# Tuning a minibinder against a DUF218 protein

The target was a DUF218 domain-containing protein from Bacteroidota.

Target sequence: MKNMKNILLVLGAPNDEKGNLSRIALDRLNYAFELYSLNKNSRFLCTGGFGKQFNPTSLPHAYYSKQYLLHKGVKENDFLEFVLSSNTVEDFRMSKLVIEKEQPDILWVVSSDFHMKRVRILHDIIMQYPNTIFVPAPSSLTTQELNPFLLHEEQAIRELQANNFILY

Starting minibinder: MEDELEDKLYDINTEFQLKAIFFKMSEDKEERKEFLEKQKKYLEEFIKVFKELYEVTGEANEIATFLLEMMIENLEAAEEKLKKE

Computed backbone of the complex, before any changes:
């Protein structure tokens, strides 16, 4: 069996003012954990720093993600340095430096299924890492709960299209 | 053609992995059987595309080989777990 180096890039989602992870964050982390369990030689790259509507606490969002994964049994040595991003564009801009340094054989990008179209677009604009596998974690939100997120995704993609996929 | 086959392999692997995760998360034995059958179906599809890529390139793709080995190991583990029930 070949010794493949895997990095699981888990894109951050909101936590509350007490550091409790949202259902969106938990859905991503639960699926990322299962991938870690199913795939040998995997390390996590957790994203997420600070933001009033994202993480209003004094610790990075990535810290809460790491604590959750440690509790589920992920080994301490299987975490890379945090990426303290505040949005999906920064997720890729800041992670690019880490990924280029680490040179994984396979980059796994874990995010919510409803967000995946925009995630793929931004990866293709910003990172363009070969041998990337996208993992759309199914959402546990109801259809009604999902609607505002779906509308946001549609609007964000239309804005990218209107700007000819140029990022500022 | 080579890049298209590789992308197809990655998509099939993703579907397999999702069904493997659904199997692990399901509490209903009949649901687990259904997810297991879907995993087998995606593994068969993966093998077909894997062979097609081999015919085009003349060699076994290293990443595809790794994914195939992991899919087989995961499927075998799922089958064993289902037998214990």
């Amino acid at each position: 069996m070949k010794n493949m180096k895997n990095i699981l890039l888990v894109l951050g989602a909101p936590n509350d003012e007490k550091g409790n992870l949202s259902r969106i964050a938990l859905d991503r982390l639960n699926y990322a954990f299962e991938l870690y369990s199913l795939n040998k030689n995997s390390r996590f790259l957790c994203t997420g720093g600070f933001g009033k509507q994202f993480n209003p606490t004094s610790l990075p969002h990535a810290y809460y993600s790491k604590q959750y994964l440690l509790h589920k049994g992920v080994k301490e040595n299987d975490f890379l340095e945090f990426v303290l991003s505040s949005n999906t564009v920064e997720d890729f801009r800041m992670s690019k430096l880490v990924i280029e340094k680490e040179q994984p054989d396979i980059l796994w990008v874990v995010s919510s299924d409803f967000h995946m179209k925009r995630v793929r677009i931004l990866h293709d604009i910003i990172m363009q890492y070969p041998n990337t596998i996208f993992v759309p974690a199914p959402s546990s939100l109801t259809t009604q709960e999902l609607n505002p997120f779906l509308l946001h995704e549609e609007q964000a993609i239309r804005e990218l299209q209107a700007n000819n996929f140029i990022l500022y | 053609m080579e890049d298209e086959l590789e992308d197809k392999l990655y998509d099939i692997n993703t579907e397999f992995q999702l069904k493997a995760i659904f199997f692990k998360m399901s509490e209903d034995k009949e649901e687990r059987k259904e997810f297991l059958e879907k995993q087998k179906k995606y593994l068969e599809e993966f093998i077909k595309v894997f062979k097609e890529l081999y015919e085009v390139t003349g060699e076994a793709n290293e990443i595809a080989t790794f994914l195939l080995e992991m899919m087989i190991e995961n499927l075998e583990a799922a089958e064993e777990k289902l037998k214990k029930e």

All structures and binding outcomes here were predicted by computer, not measured.

## Round 1: E62A and E69K

Swapping E62A and E69K into the binder's third helix was predicted to diminish binding sharply. E62 had formed a salt bridge with the target's K2, and E69 had rested against its M1. The variant could not be placed reliably. Making this face more positive probably suited the target's lysine-bearing N-terminus poorly, and the starting design remained the running best.

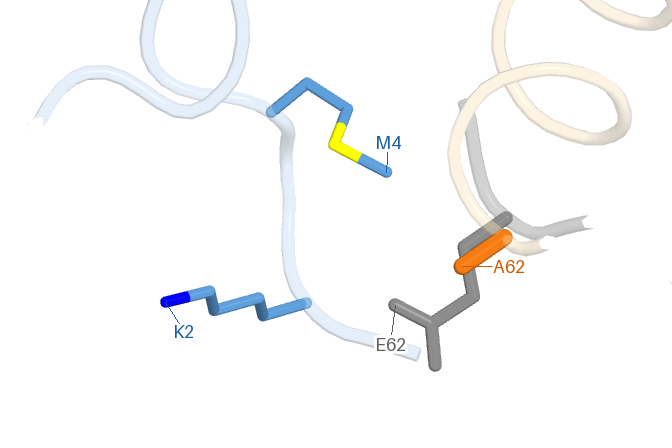
E62A beside target K2 and M4, with the old side chain gray, the new one orange and target residues blue. Each close-up shows one of several predicted models, with close polar atoms joined by dashes; the text counts only contacts that most of the models share.

## Round 2: I21V and N74Q

With I21V in helix 1 and N74Q in helix 3, the design ranked worse and was dropped. I21 had nestled against target Y31, E34 and L35, but valine, one carbon smaller, missed L35. Q74 touched target L38 just as N74 had, while binder M70 shifted from target M1 to W108. Looser hydrophobic contact at position 21 may have contributed.

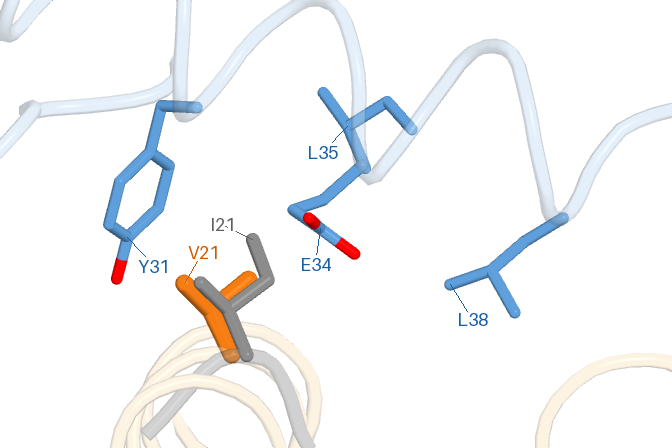
I21V among target Y31, E34, L35 and L38.

## Round 3: K24L and A60M

K24L in helix 1 and A60M in a loop together scored below the running best. Leucine reached the target's L38 but gave up lysine's salt bridge to E34. Position 60 made no lasting target contact either way, so the lost charge pair seemed the likelier cost.

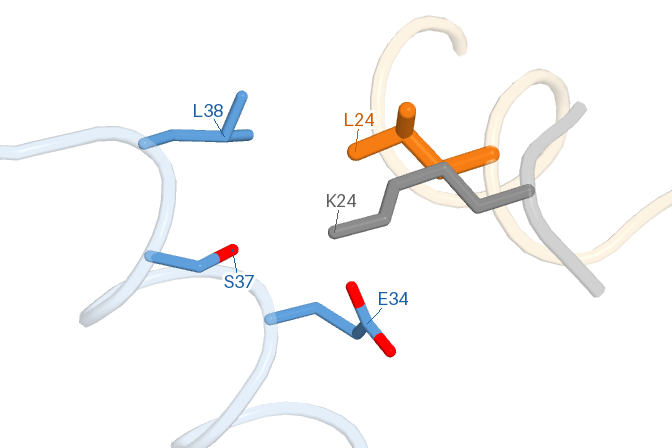
K24L near target E34, S37 and L38.

## Round 4: Q17F and F66Y

The pairing of Q17F in helix 1 with F66Y in helix 3 was predicted to boost binding, and it became the running best. Y66 preserved phenylalanine's contacts with target M1, M4 and I106 and added hydrogen bonds to N6 and N39. Position 17 moved from target L35 to L38.

Tyrosine plausibly suited a greasy patch with a polar rim, although the more hydrophobic F17 could also have helped. The gain came even though binder M25 and N74 loosened their hold on target Y31 and L38.

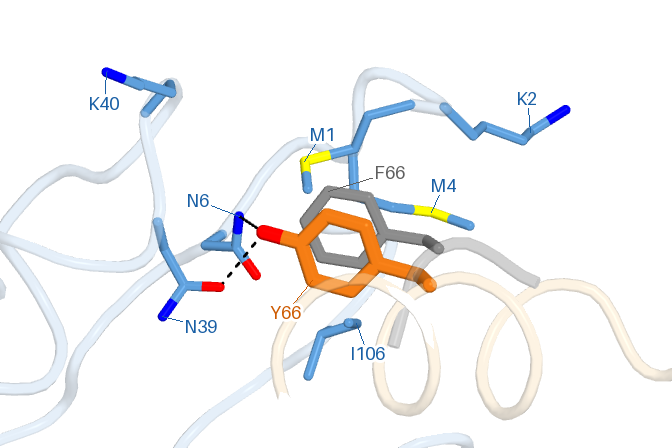
F66Y with nearby target residues, including M1, M4, N6, N39 and I106.

## Round 5: L18M and E73Y

L18M in helix 1 and E73Y in helix 3 were expected to reduce affinity greatly, and neither was kept. L18 had leaned on the target's P138, and E73 on its M1. No dependable binding arrangement emerged afterward, so the contacts could not reveal whether the flexible methionine or the bulky tyrosine was responsible.

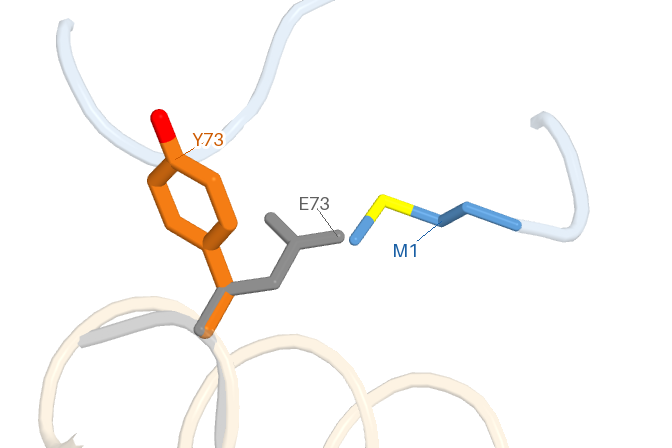
E73Y near target M1, with the variant overlaid on the earlier design's pose.

## Round 6: T14A and A60P

A design carrying T14A in helix 1 and A60P in the loop ranked better, and both swaps were carried forward. T14 had contacted target P136, whereas alanine only grazed I133 and F134. Position 60 still had no steady partner. Elsewhere, binder Y10 settled against target N131, and binder E69 left M1.

These contacts did not explain the gain well. Alanine favors helices more than threonine does, and proline can stiffen a loop, so the binder may have held its shape better.

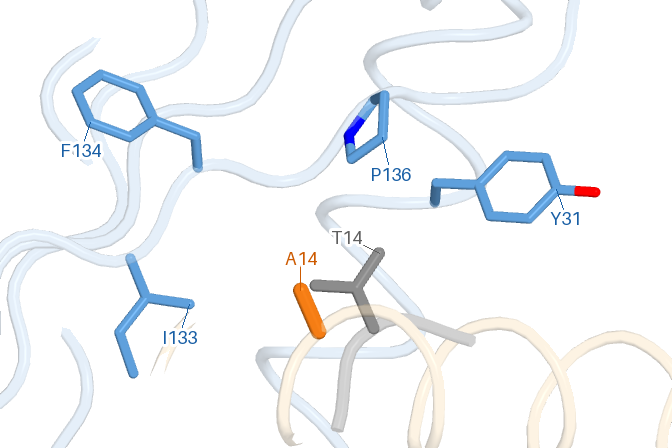
T14A beside target Y31, I133, F134 and P136.

## Round 7: L67A and N74L

Two helix 3 swaps, L67A and N74L, were predicted to destabilize the complex severely and were discarded. L67 had sat against the target's hydrophobic strand residues I106, W108 and I133, while N74 had only brushed L38. The variant's placement was uncertain, but alanine was probably too small to cover that strand surface.

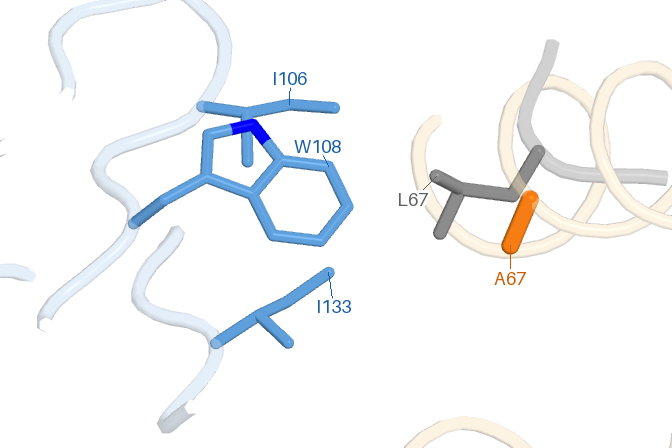
L67A facing target I106, W108 and I133.

## Round 8: I21T and N74D

Combining I21T with N74D scored far below the running best. The modelled complex was too uncertain to show new contacts. Threonine put a hydroxyl where isoleucine had met target Y31, E34 and L35, and aspartate put a charge near target L38. Either could have been costly, since burying a polar group strips away its water.

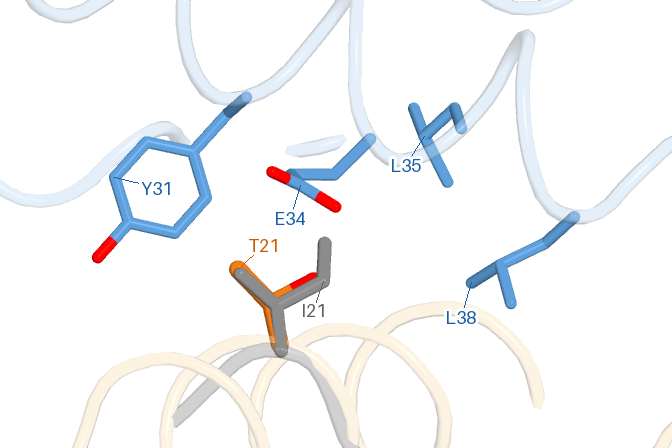
I21T overlaid on the earlier design's pose, near target Y31, E34, L35 and L38.

## Round 9: F22L and L67Y

The variant with F22L in helix 1 and L67Y in helix 3 ranked far worse and was set aside. L22 retained phenylalanine's contact with target Y31 but lost P138. Y67 still met target I106, W108 and I133. Elsewhere, binder D11 lost its salt bridge to target R120, and binder L18 slipped off Y31. The smaller residue at 22, the larger one at 67, or both may have unsettled helix 1.

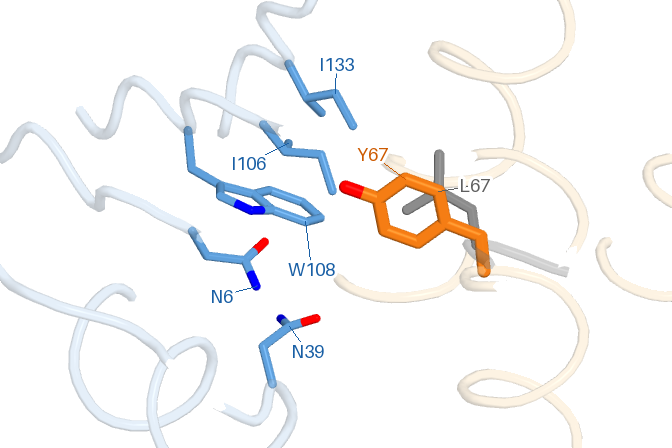
L67Y among target N6, N39, I106, W108 and I133.

## Round 10: D11A and Y66K

D11A in helix 1, together with Y66K, was predicted to diminish binding, leaving the running best unchanged. Alanine removed the salt bridge to target R120. K66 formed a new one with target D105 and kept M4, but lost tyrosine's contacts with M1 and I106. Binder L67 also parted from target W108. The new charge pair and contacts gained elsewhere apparently could not repay those losses.

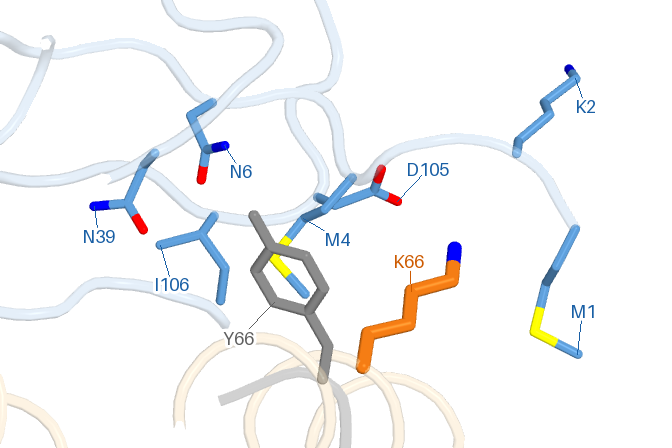
Y66K with surrounding target residues, including M1, M4, D105 and I106.

## Round 11: M25K and M70F

Affinity was expected to fall with M25K in helix 1 and M70F in helix 3, so both were dropped. M25 had lightly touched target Y31, while lysine found no steady partner. F70 kept target N39 and traded M1 for L38. These modest changes offered no clear explanation.

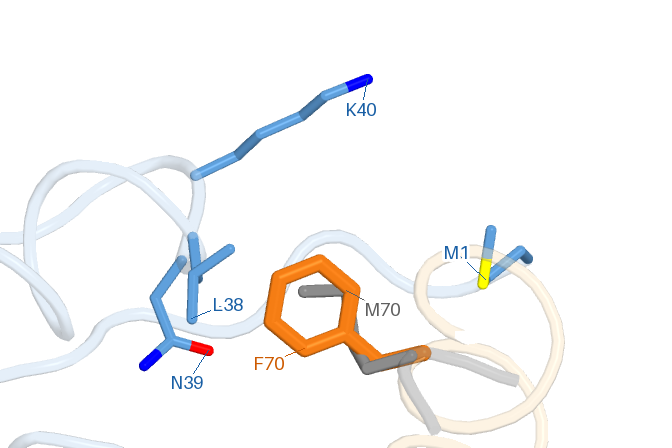
M70F near target M1, L38, N39 and K40.

## Round 12: I21R and I63Y

Introducing I21R in helix 1 and I63Y in helix 3 sent the design far below the running best. I21 had lain against target Y31, E34 and L35, and I63 against D105, I106 and N131. No trustworthy pose remained. A long, charged arginine and a broad tyrosine ring may have fitted poorly where compact hydrophobic residues had sat, though their effects could not be separated.

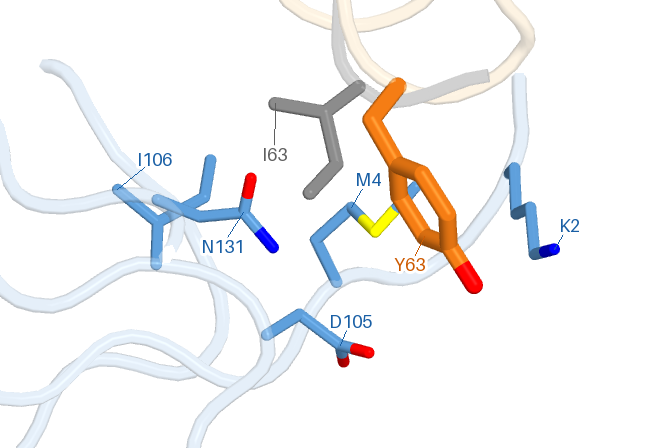
I63Y overlaid on the earlier design's pose, near target K2, M4, D105, I106 and N131.

## Round 13: Y10L and N13S

Y10L and N13S, both in helix 1, were predicted to stabilize the complex and joined the running best. Leucine maintained tyrosine's contacts with target N131 and I133 but lacked its hydrogen bond to N131. N13 had skimmed target W108 and I133, and serine skimmed only I133. The hydrogen bond was evidently dispensable. Smaller side chains may have sat more comfortably here, but no new contact accounted for the gain.

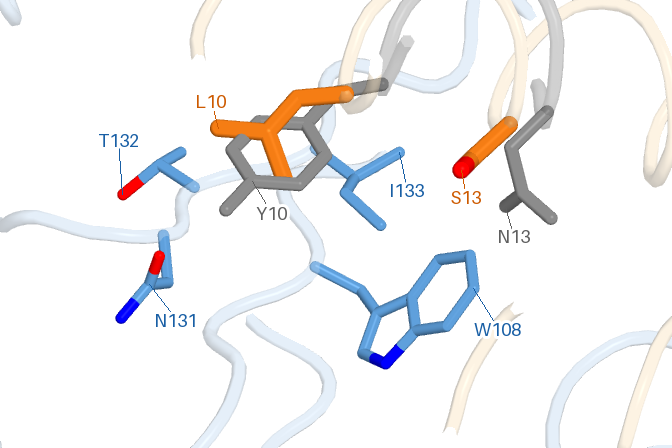
Y10L and N13S beside target W108, N131, T132 and I133.

## Round 14: L10P and I21V

L10P with I21V ranked worse, and neither swap was retained. Proline kept target I133 but lost N131, and it may have distorted helix 1 because it cannot donate a backbone hydrogen bond. This time valine preserved isoleucine's contacts with target Y31, E34 and L35, so losing L35 was not an inevitable result of that swap.

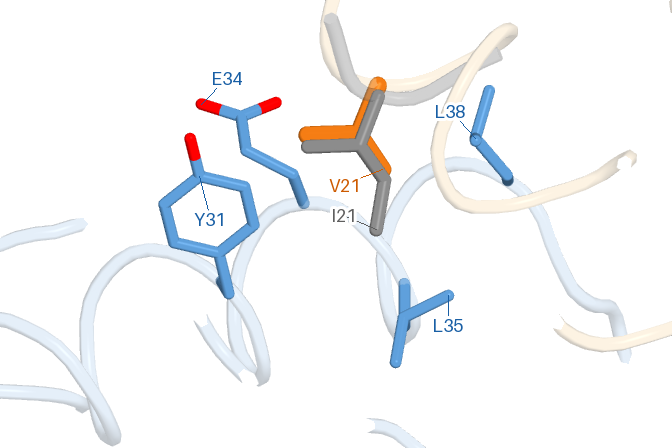
I21V against target Y31, E34, L35 and L38.

## Round 15: L10M and I21F

Together, L10M and I21F were expected to reduce affinity, and the running best stood. Methionine matched leucine's contacts with target N131 and I133. F21 kept target Y31 and E34 but exchanged L35 for P138. The side chains of binder L18, F22 and M25 all came away from target Y31, although L18 gained a backbone hydrogen bond to it and a contact with P138. The larger ring may have crowded out its neighbors.

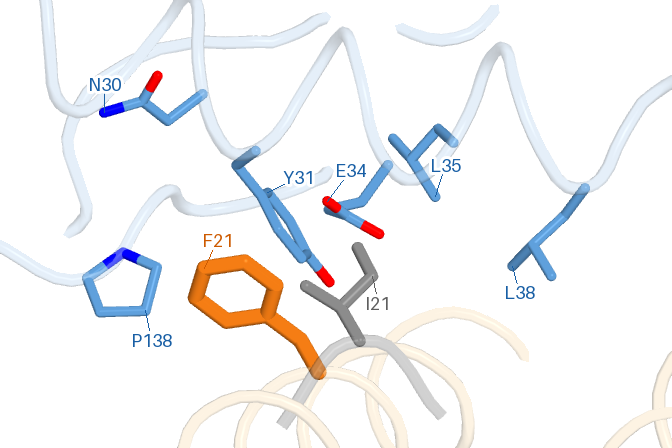
I21F among target N30, Y31, E34, L35, L38 and P138.

## The overall best design

The design from round 13 finished on top and ranked far better than the start, with a confidently predicted interface. It carried Y10L, N13S, T14A, Q17F, A60P and F66Y.

Final sequence: MEDELEDKLLDISAEFFLKAIFFKMSEDKEERKEFLEKQKKYLEEFIKVFKELYEVTGEPNEIATYLLEMMIENLEAAEEKLKKE

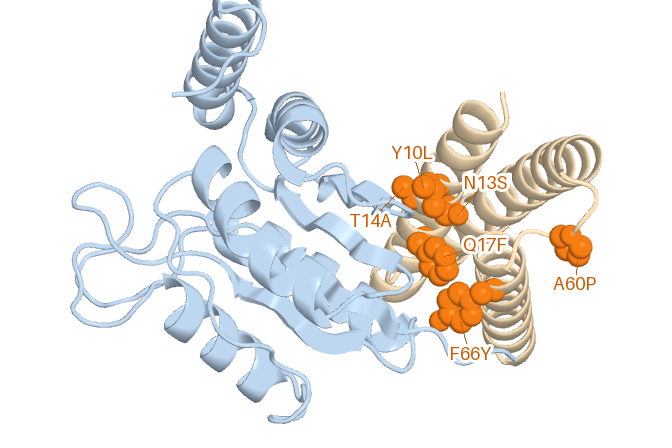
The final complex, with the target pale blue, the binder pale orange and side chains that differ from the start as orange spheres.

## What this target wants

The predictions favored two largely hydrophobic helical faces with polar contacts at their edges. Because swaps came in pairs, preferences at single positions remain inferences.

On binder helix 1, L18, I21, F22 and M25 gathered around target Y31. Every design that replaced I21 ranked worse, whether the substitute was smaller, polar, charged or aromatic. The target's strand surface around I106, W108 and I133 was covered by medium-sized aliphatic residues at binder positions 10, 63 and 67, plus an aromatic ring at 17. At 66, the predictions favored tyrosine, which combined hydrophobic contact with a hydrogen bond to target N6.

Binder D11, K24 and E62 paired with target R120, E34 and K2, respectively, and designs lacking any of these charges scored lower. Small residues at 13 and 14 and a loop proline at 60 accompanied gains. The predictions argued against shrinking or enlarging the central hydrophobic residues, burying polar groups among them, removing the salt bridges, or putting proline inside helix 1.